Student: The target is glutathione peroxidase from Caldimonas brevitalea: MPDRLSIDPKSPHHIAAVFQHEVAIRFNGKERFDVEEYCISEGWIRVPAGKTLDRKGKPLMIKLKGKVEASYK

The starting antibody Fv, numbered sequentially along each chain, is: VH: EVQLVESGGGVVQPGGSLRLSCAVSGFTSSRYDLHWVRQAPGKGLDWVSLIRGDNGKTYYADSVKGRFTISRDSSKNSLYLQMNSLRTEDTALYYCAKEFGWPYSRGPKALNIWGQGTMVTVSS VL: DIQMTQSPSSLSASVGDRVTITCRASQSIDDDLNWYQQKPGKAPKLLIYVASTLNSGVPSRFSGSGSGTDFTLTISSLQPEDFATYYCQQSDSDTFTFGPGTKVDIK

Structure prediction before any mutation:
Amino acid sequence: MPDRLSIDPKSPHHIAAVFQHEVAIRFNGKERFDVEEYCISEGWIRVPAGKTLDRKGKPLMIKLKGKVEASYK
Amino acid sequence: EVQLVESGGGVVQPGGSLRLSCAVSGFTSSRYDLHWVRQAPGKGLDWVSLIRGDNGKTYYADSVKGRFTISRDSSKNSLYLQMNSLRTEDTALYYCAKEFGWPYSRGPKALNIWGQGTMVTVSS
Amino acid sequence: DIQMTQSPSSLSASVGDRVTITCRASQSIDDDLNWYQQKPGKAPKLLIYVASTLNSGVPSRFSGSGSGTDFTLTISSLQPEDFATYYCQQSDSDTFTFGPGTKVDIK
């Protein structure tokens, strides 16, 4: 798994080949299903902040610090 | 390896019913948006239905609403299409397909993995 | 309902030609537009997603552009293996819609 990965196709961390596989993201030992970006070495995930929307109607994103594990299933 | 294998196609009379299956391997079907797409012989691609991985909501093309029902069984890792009140214009090769992305996340809504299709012929 | 059109419906071109296919949506779909290639007897293959991002394993001669309602697929130098039908597809709404397809034949 790459050290950093984003589902956003416009991100420099988007890697289309990875998304040919099922991916599991764990944060502090617990699988998360709302992760849009992660970094293992820096120890964070980026997730939607509840139902709050920005001025463009997109969910606000927050960065959560912790232990990140990523694997192919 | 990631695979989708459709089955259950056949020949039926107008007004009949048929249930298609899509056996999923290599990923957890309940976590991803899965689709049925059909193609009549010699014609283009025609989107039929989807079921969302995040909440299980279902969506249908207008041409099949009220007649077709998409569902899945997570214990069998399988997707289904129940087709009722079939018409001759439903004759097509039916594909199942998986959306791009990792589980439950917002991402590109593109169909990156397809099965081989199963043929449905509706004729009197 | 978002309706999709494609132009041309078919074309013939020689190996090495630059080929351009257009797709138009009945309302703005931002960049939520995908391109697929389908060869006879085969399932469709995703080429480009989100208007311009190449899928894994797609040759660099393929490119996509556009936003809003008008989109273009370009093959910079047509190869014999590019002989196929190409479909655009919108994914902006809760439902999906394919364009009618563009058949590319080799002269």
């Amino acid at each position: 798994m790459p050290d950093r990965l984003s589902i956003d196709p416009k991100s420099p961390h988007h890697i289309a080949a990875v998304f040919q596989h099922e991916v599991a993201i764990r944060f502090n030992g617990k699988e998360r299903f709302d992760v849009e970006e992660y970094c293992i070495s820096e120890g964070w995930i980026r997730v939607p902040a509840g139902k709050t929307l920005d001025r463009k109607g997109k969910p606000l994103m927050i960065k959560l610090k912790g232990k990140v594990e990523a694997s192919y299933k | 390896e990631v695979q989708l294998v459709e089955s259950g196609g056949g020949v039926v009379q107008p007004g009949g019913s048929l249930r298609l299956s899509c056996a999923v391997s290599g990923f957890t079907s309940s976590r991803y948006d899965l689709h049925w797409v059909r193609q009549a012989p010699g014609k283009g691609l025609d989107w039929v239905s989807l079921i969302r991985g995040d909440n299980g909501k279902t969506y249908y093309a207008d041409s099949v609403k009220g007649r077709f029902t998409i569902s899945r069984d997570s214990s069998k890792n399988s997707l289904y299409l129940q087709m009722n009140s079939l018409r001759t214009e439903d004759t097509a090769l039916y594909y199942c397909a998986k959306e791009f992305g990792w589980p439950y996340s917002r991402g590109p809504k593109a169909l990156n993995i397809w099965g081989q299709g199963t043929m449905v012929t509706v004729s009197s | 309902d978002i309706q999709m059109t494609q132009s041309p419906s078919s074309l013939s071109a020689s190996v090495g030609d630059r080929v351009t296919i257009t797709c138009r949506a009945s309302q703005s779909i931002d960049d939520d537009l995908n391109w697929y290639q389908q060869k006879p007897g085969k399932a469709p293959k995703l080429l480009i997603y989100v208007a311009s991002t190449l899928n894994s394993g797609v040759p660099s001669r393929f490119s996509g552009s556009g936003s809003g309602t008008d989109f273009t697929l370009t093959i910079s130098s047509l190869q014999p293996e590019d002989f196929a039908t190409y479909y655009c597809q919108q994914s902006d709404s809760d439902t999906f819609t394919f364009g009618p397809g563009t058949k590319v034949d080799i002269k």

Tutor: Every structure and every effect on binding here is a computed prediction, not a measurement.

Student: The first step is heavy R31D, heavy S105G and light D31S. Heavy R31 pairs with target E22 and rests on F33, heavy S105 grazes the target, and light D31 pairs with K10. Worth it?

Tutor: Probably not; binding is predicted to fall, and no reliable pose emerges. Giving up two salt bridges is a plausible cause, though the mutations aren't separated.

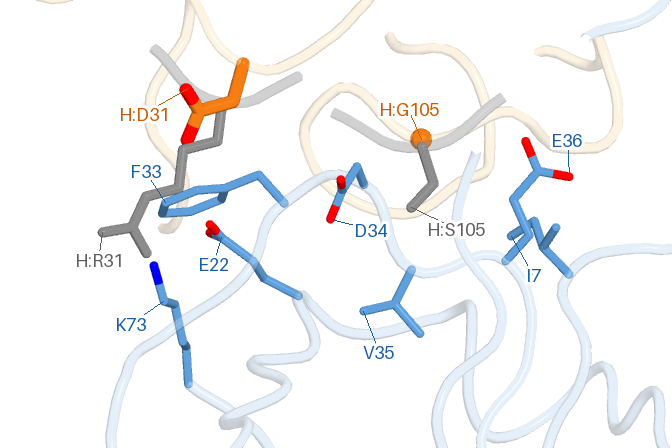
Heavy R31D and S105G near target E22, F33 and E36, with old side chains gray, new ones orange and target residues blue. Here and below, any dashes link polar atoms that lie close in one sampled model; the description keeps to bonds found in a majority of the models.

Student: Rate heavy T28R, heavy Y104S and light T53Y: helps, hurts or neutral? T28's backbone hydrogen-bonds to target E22, Y104 lies against F33, and T53 against P9.

Tutor: Helps, by prediction, so this becomes the parent sequence. R28, in heavy CDR1, forms salt bridges with target E22 and E31, while heavy R31 gives up its own. Light Y53 covers both P9 and K10. Together these probably outweigh heavy S104's thinner contact with F33.

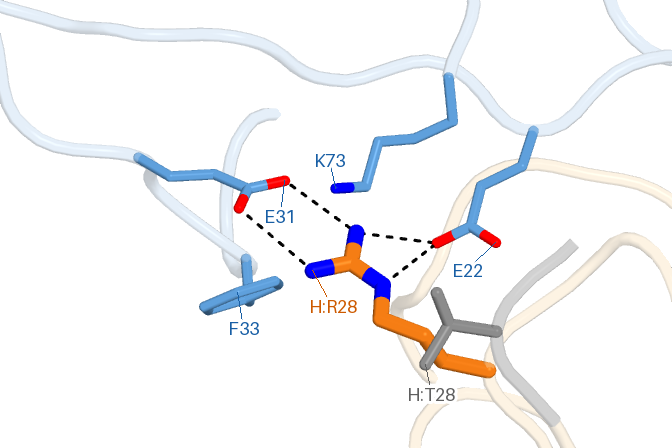
Heavy T28R beside target E22, E31, F33 and K73.

Student: I'm tempted to skip heavy R31F, W102V and P103M. R31 and P103 touch target F33, and W102, in CDR3, nestles among L5, I7, F19, V23 and V35. Would I miss a better binder?

Tutor: No, predicted binding declines. F31 still touches F33 and M103 gains nonpolar contacts, but V102 reaches only F19 and V23, and heavy R28 loses E22. Valine may be too small for that hollow.

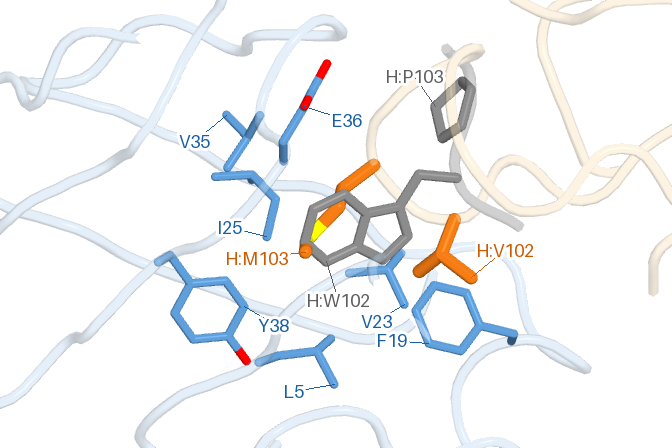
Heavy W102V and P103M among target L5, F19, V23, I25 and V35.

Student: Quick check on heavy G101R, where the glycine just brushes target I7 and F19: gain, loss or wash?

Tutor: A predicted loss. The pose shifts, R101 lies against target E22, and heavy R28 loses its hold there. That nonpolar spot probably accommodates a charge poorly.

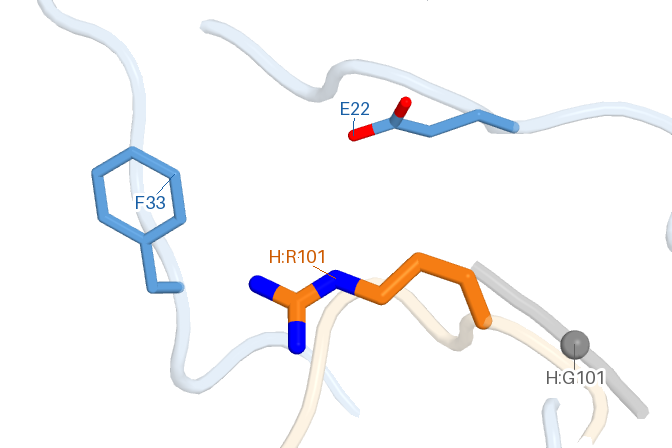
Heavy G101R near target E22 and F33, with the old binder laid onto the new pose.

Student: Heavy R106, in CDR3, forms a salt bridge with target E36 and touches P59. Does R106S help or hurt?

Tutor: It is predicted to help, and it joins the parent sequence. Serine makes little contact itself, but heavy D33 now pairs with target R55, and heavy L50 and R52 close against it. Removing a long, positive side chain may let that basic target loop settle in.

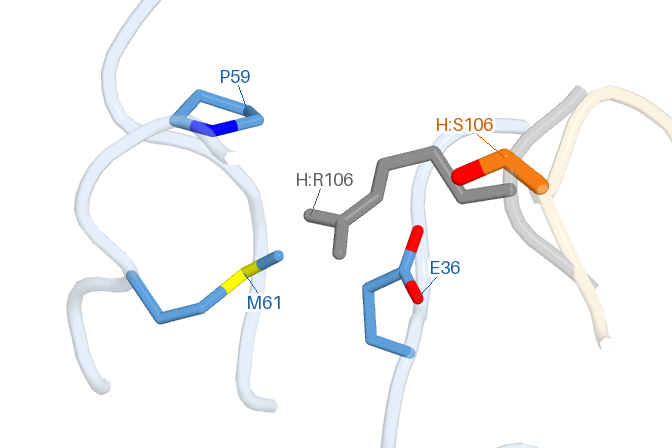
Heavy R106S near target E36, P59 and M61.

Student: Heavy S105 now hydrogen-bonds to target E36 and the V35 backbone. Can S105N be regarded as beneficial?

Tutor: No, it is predicted to be detrimental. Asparagine keeps both bonds, yet heavy D33, L50 and R52 lose target R55. The larger side chain may nudge the loop, though the local contacts don't explain it.

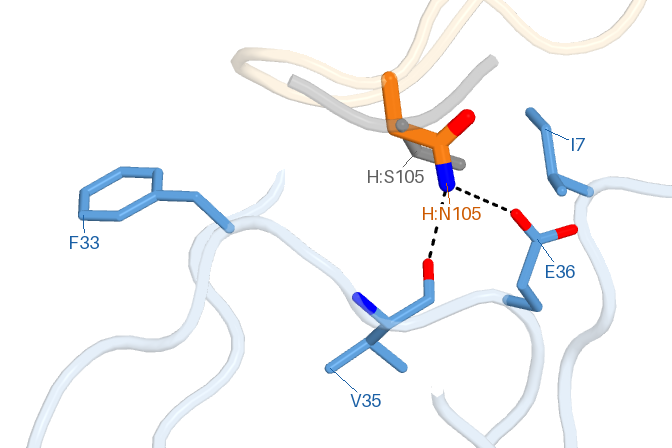
Heavy S105N beside target V35 and E36.

Student: What about heavy F100T, P103I and P108F? F100 touches target I7, H14 and F19, P103 touches E22 and F33, and P108 touches I7 and P9. Worth trying?

Tutor: Probably not; predicted binding falls sharply, with no dependable pose. Removing an aromatic ring and two stiffening prolines together may unsettle CDR3.

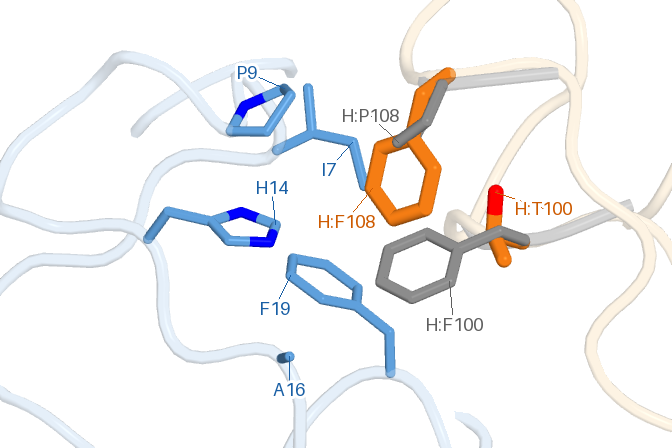
Heavy P108F and F100T near target I7, P9, H14 and F19.

Student: Heavy W102 sits among target L5, F19, V23, I25, V35 and Y38. How does W102D rate?

Tutor: It hurts badly in the prediction, and no trustworthy pose remains. Aspartate likely fails both by leaving the hollow unfilled and by bringing charge into greasy surroundings.

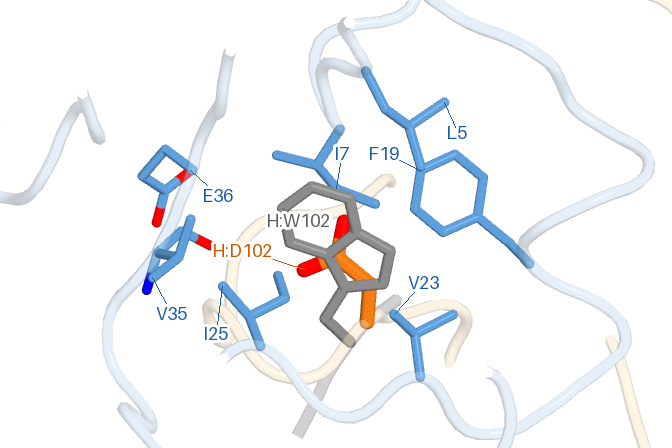
Heavy W102D, laid onto the earlier pose, among target F19, V23, I25 and V35.

Student: Light D94, in CDR3, hydrogen-bonds with target R55 and sits near the like-charged D54. If I drop D94S, do I miss a better binder?

Tutor: No, it is expected to bind about the same, so D94 stays. Serine keeps the bond from its own backbone to R55. Losing the other bond may offset the relief from repulsion.

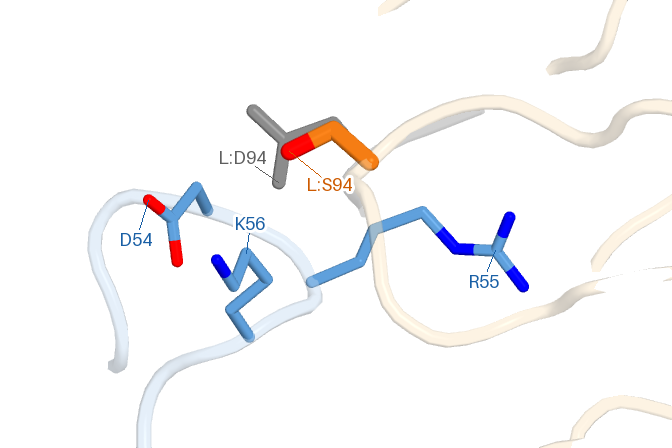
Light D94S beside target D54, R55 and K56.

Student: Next come heavy R28T, light Y53T and light D92Y. R28 pairs with target E22 and E31, Y53 covers P9 and K10, and D92 pairs with K56. Gain, loss or wash?

Tutor: A large predicted loss. T28 keeps only its backbone bond, T53 only P9, and Y92 has no lasting contact. Heavy D33, L50 and R52 also release target R55. The missing salt bridges probably matter, but no single mutation can be blamed.

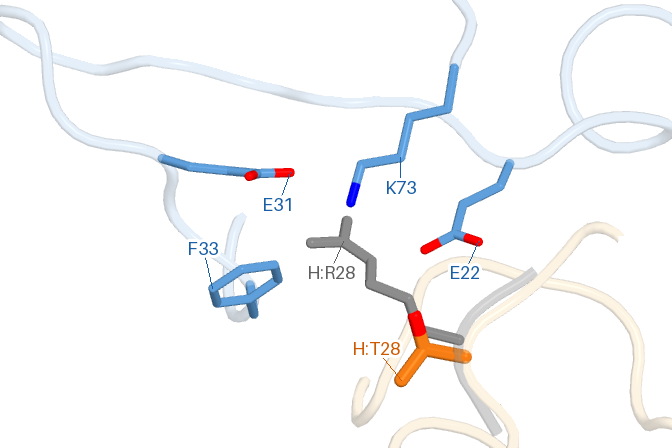
Heavy R28T beside target E22, E31 and K73.

Student: Do heavy Y59W, heavy S104R and light N55V help or hurt? Y59 leans on target R55, S104 on F33, and N55 skims Q20.

Tutor: They are predicted to hurt considerably. W59 and V55 keep similar contacts, while R104 reaches over to target G50, K51 and P59. Heavy R28, R52 and F100 each lose a contact, so the long arginine may be pulling the interface askew.

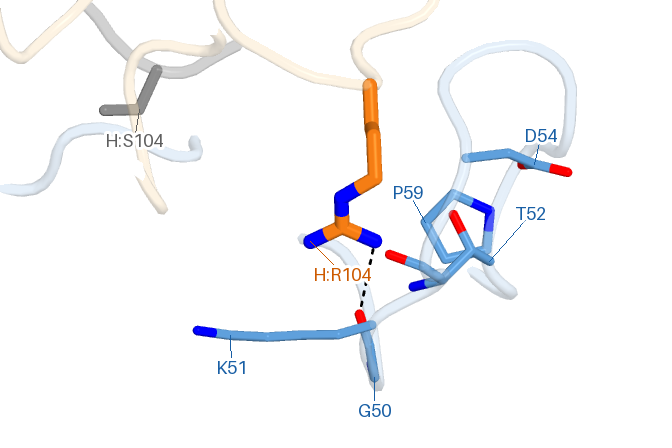
Heavy S104R near target G50, K51 and P59, with the old binder laid onto the new pose.

Student: Would heavy R31L, heavy Y59I and light Y53H be beneficial? R31 touches target F33, Y59 touches R55, and Y53 touches P9 and K10.

Tutor: No, they are predicted to be strongly detrimental. L31 keeps F33, and H53 bonds to the P9 backbone but loses K10. I59, in heavy CDR2, loses R55, as do heavy D33, L50 and R52. The tyrosine ring may help cradle that arginine.

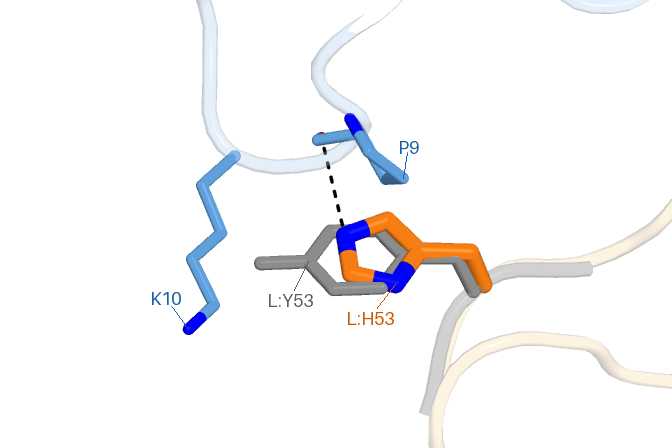
Light Y53H beside target P9 and K10.

Student: I'm thinking about heavy Y59R, heavy F100W and light D92Y. Y59 rests on target R55, F100 on I7, H14 and F19, and D92 pairs with K56. Worth it?

Tutor: Probably not; weaker binding is expected. W100 trades I7 and H14 for A16, neither R59 nor Y92 holds a contact, and heavy D33, L50 and R52 again lose R55. Adding positive charge and removing negative charge probably suits this basic loop poorly.

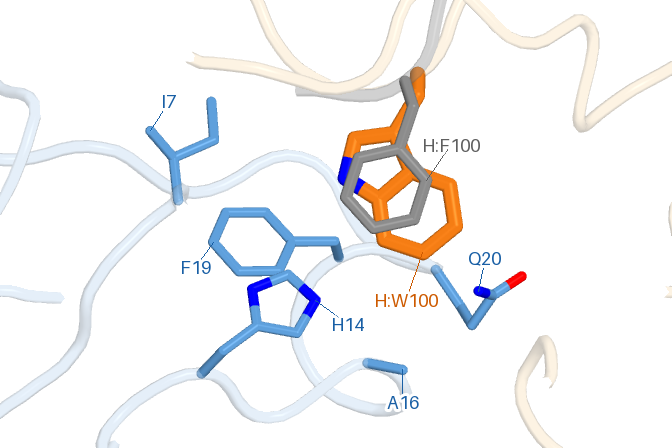
Heavy F100W near target I7, H14, A16 and F19.

Student: Rate heavy F100Q, heavy G101F and light D32N. F100 touches target I7, H14 and F19, G101 grazes I7 and F19, and D32 has no regular contact.

Tutor: They help, by prediction, and carry forward. F101 takes over all three contacts, Q100 still touches F19, and N32 makes none. Heavy S104 and S106 gain target I7 and D8, although heavy W102 and P108 lose some packing. The ring may fit better one position along, but its effect isn't isolated.

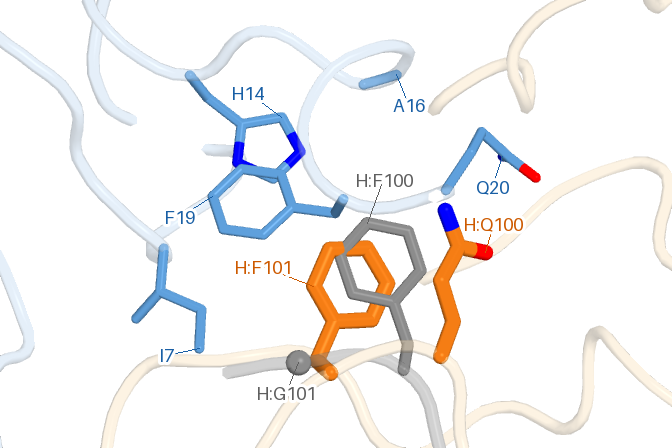
Heavy F100Q and G101F beside target I7, H14 and F19.

Student: Would skipping heavy Y32G, heavy K57S and light D94L mean missing a better binder? Y32 rests on target E22, K57 brushes L53, and D94 bonds with R55.

Tutor: No, predicted binding drops steeply. None of the new residues keeps a contact, the pose shifts, and heavy R28 loses E22. Weakening the hold on both E22 and R55 may let the antibody slide.

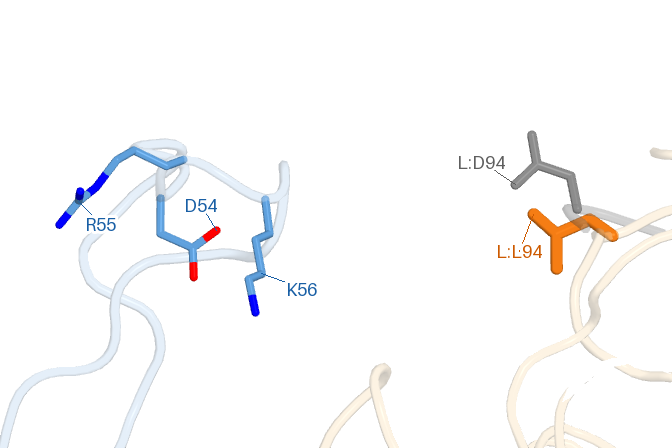
Light D94L beside target D54, R55 and K56.

Student: Light D31, in CDR1, forms a salt bridge with target K10. Is D31W a gain, loss or wash?

Tutor: A large predicted loss. Tryptophan lies against K10 but cannot pair with its charge, and light Y53 loses K10 as well. That lysine seems to need an acidic partner.

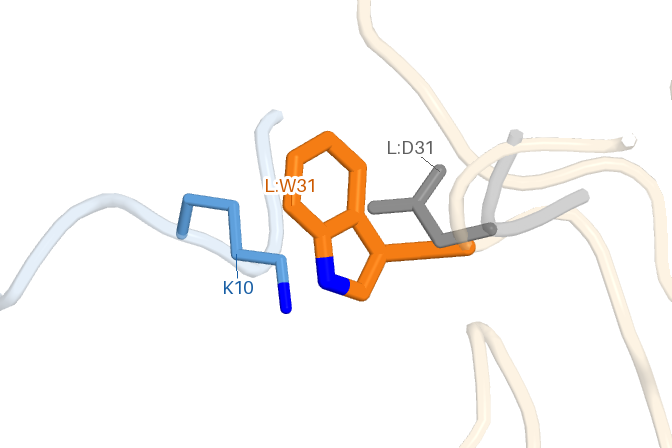
Light D31W beside target K10.

Student: Which design comes out best?

Tutor: The one carrying heavy T28R, F100Q, G101F, Y104S and R106S with light D32N and T53Y. It has a confident modelled interface and is predicted to bind far better than the start: VH: EVQLVESGGGVVQPGGSLRLSCAVSGFRSSRYDLHWVRQAPGKGLDWVSLIRGDNGKTYYADSVKGRFTISRDSSKNSLYLQMNSLRTEDTALYYCAKEQFWPSSSGPKALNIWGQGTMVTVSS VL: DIQMTQSPSSLSASVGDRVTITCRASQSIDDNLNWYQQKPGKAPKLLIYVASYLNSGVPSRFSGSGSGTDFTLTISSLQPEDFATYYCQQSDSDTFTFGPGTKVDIK

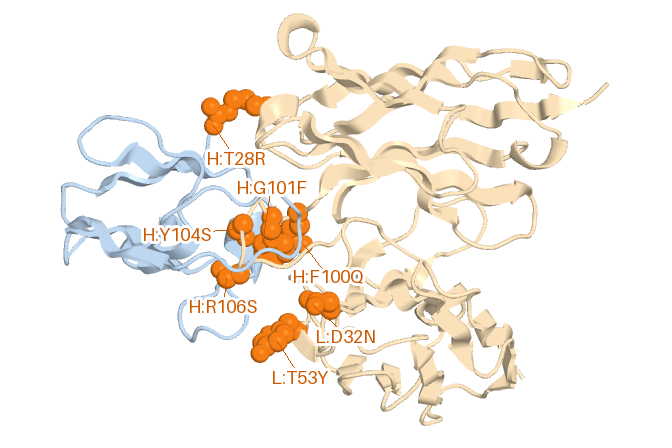
The final complex, target pale blue and binder pale orange, with side chains that differ from the start as orange spheres.

Student: So what does this target want from a binder?

Tutor: The predictions favor an aromatic core in heavy CDR3, with W102 against target I7, F19, V23 and I25, and F101 against I7, H14 and F19. Small serines at heavy 104 to 106 suit the surface around target E36.

Around that core, they favor complementary charges: heavy R28 for target E22 and E31, light D31 for K10, light D92 for K56, and heavy D33 and E99 for R55. Tyrosines at heavy 59 and light 53 add packing on R55 and P9. Support for heavy 28, 59 and 104, light 53 and 92, and F101 comes from combined mutations, so it is less certain.

They disfavor charge at heavy 101 or 102, shrinking W102, enlarging the serines, losing the acid at light 31, and changes that loosen the hold on target E22 or R55.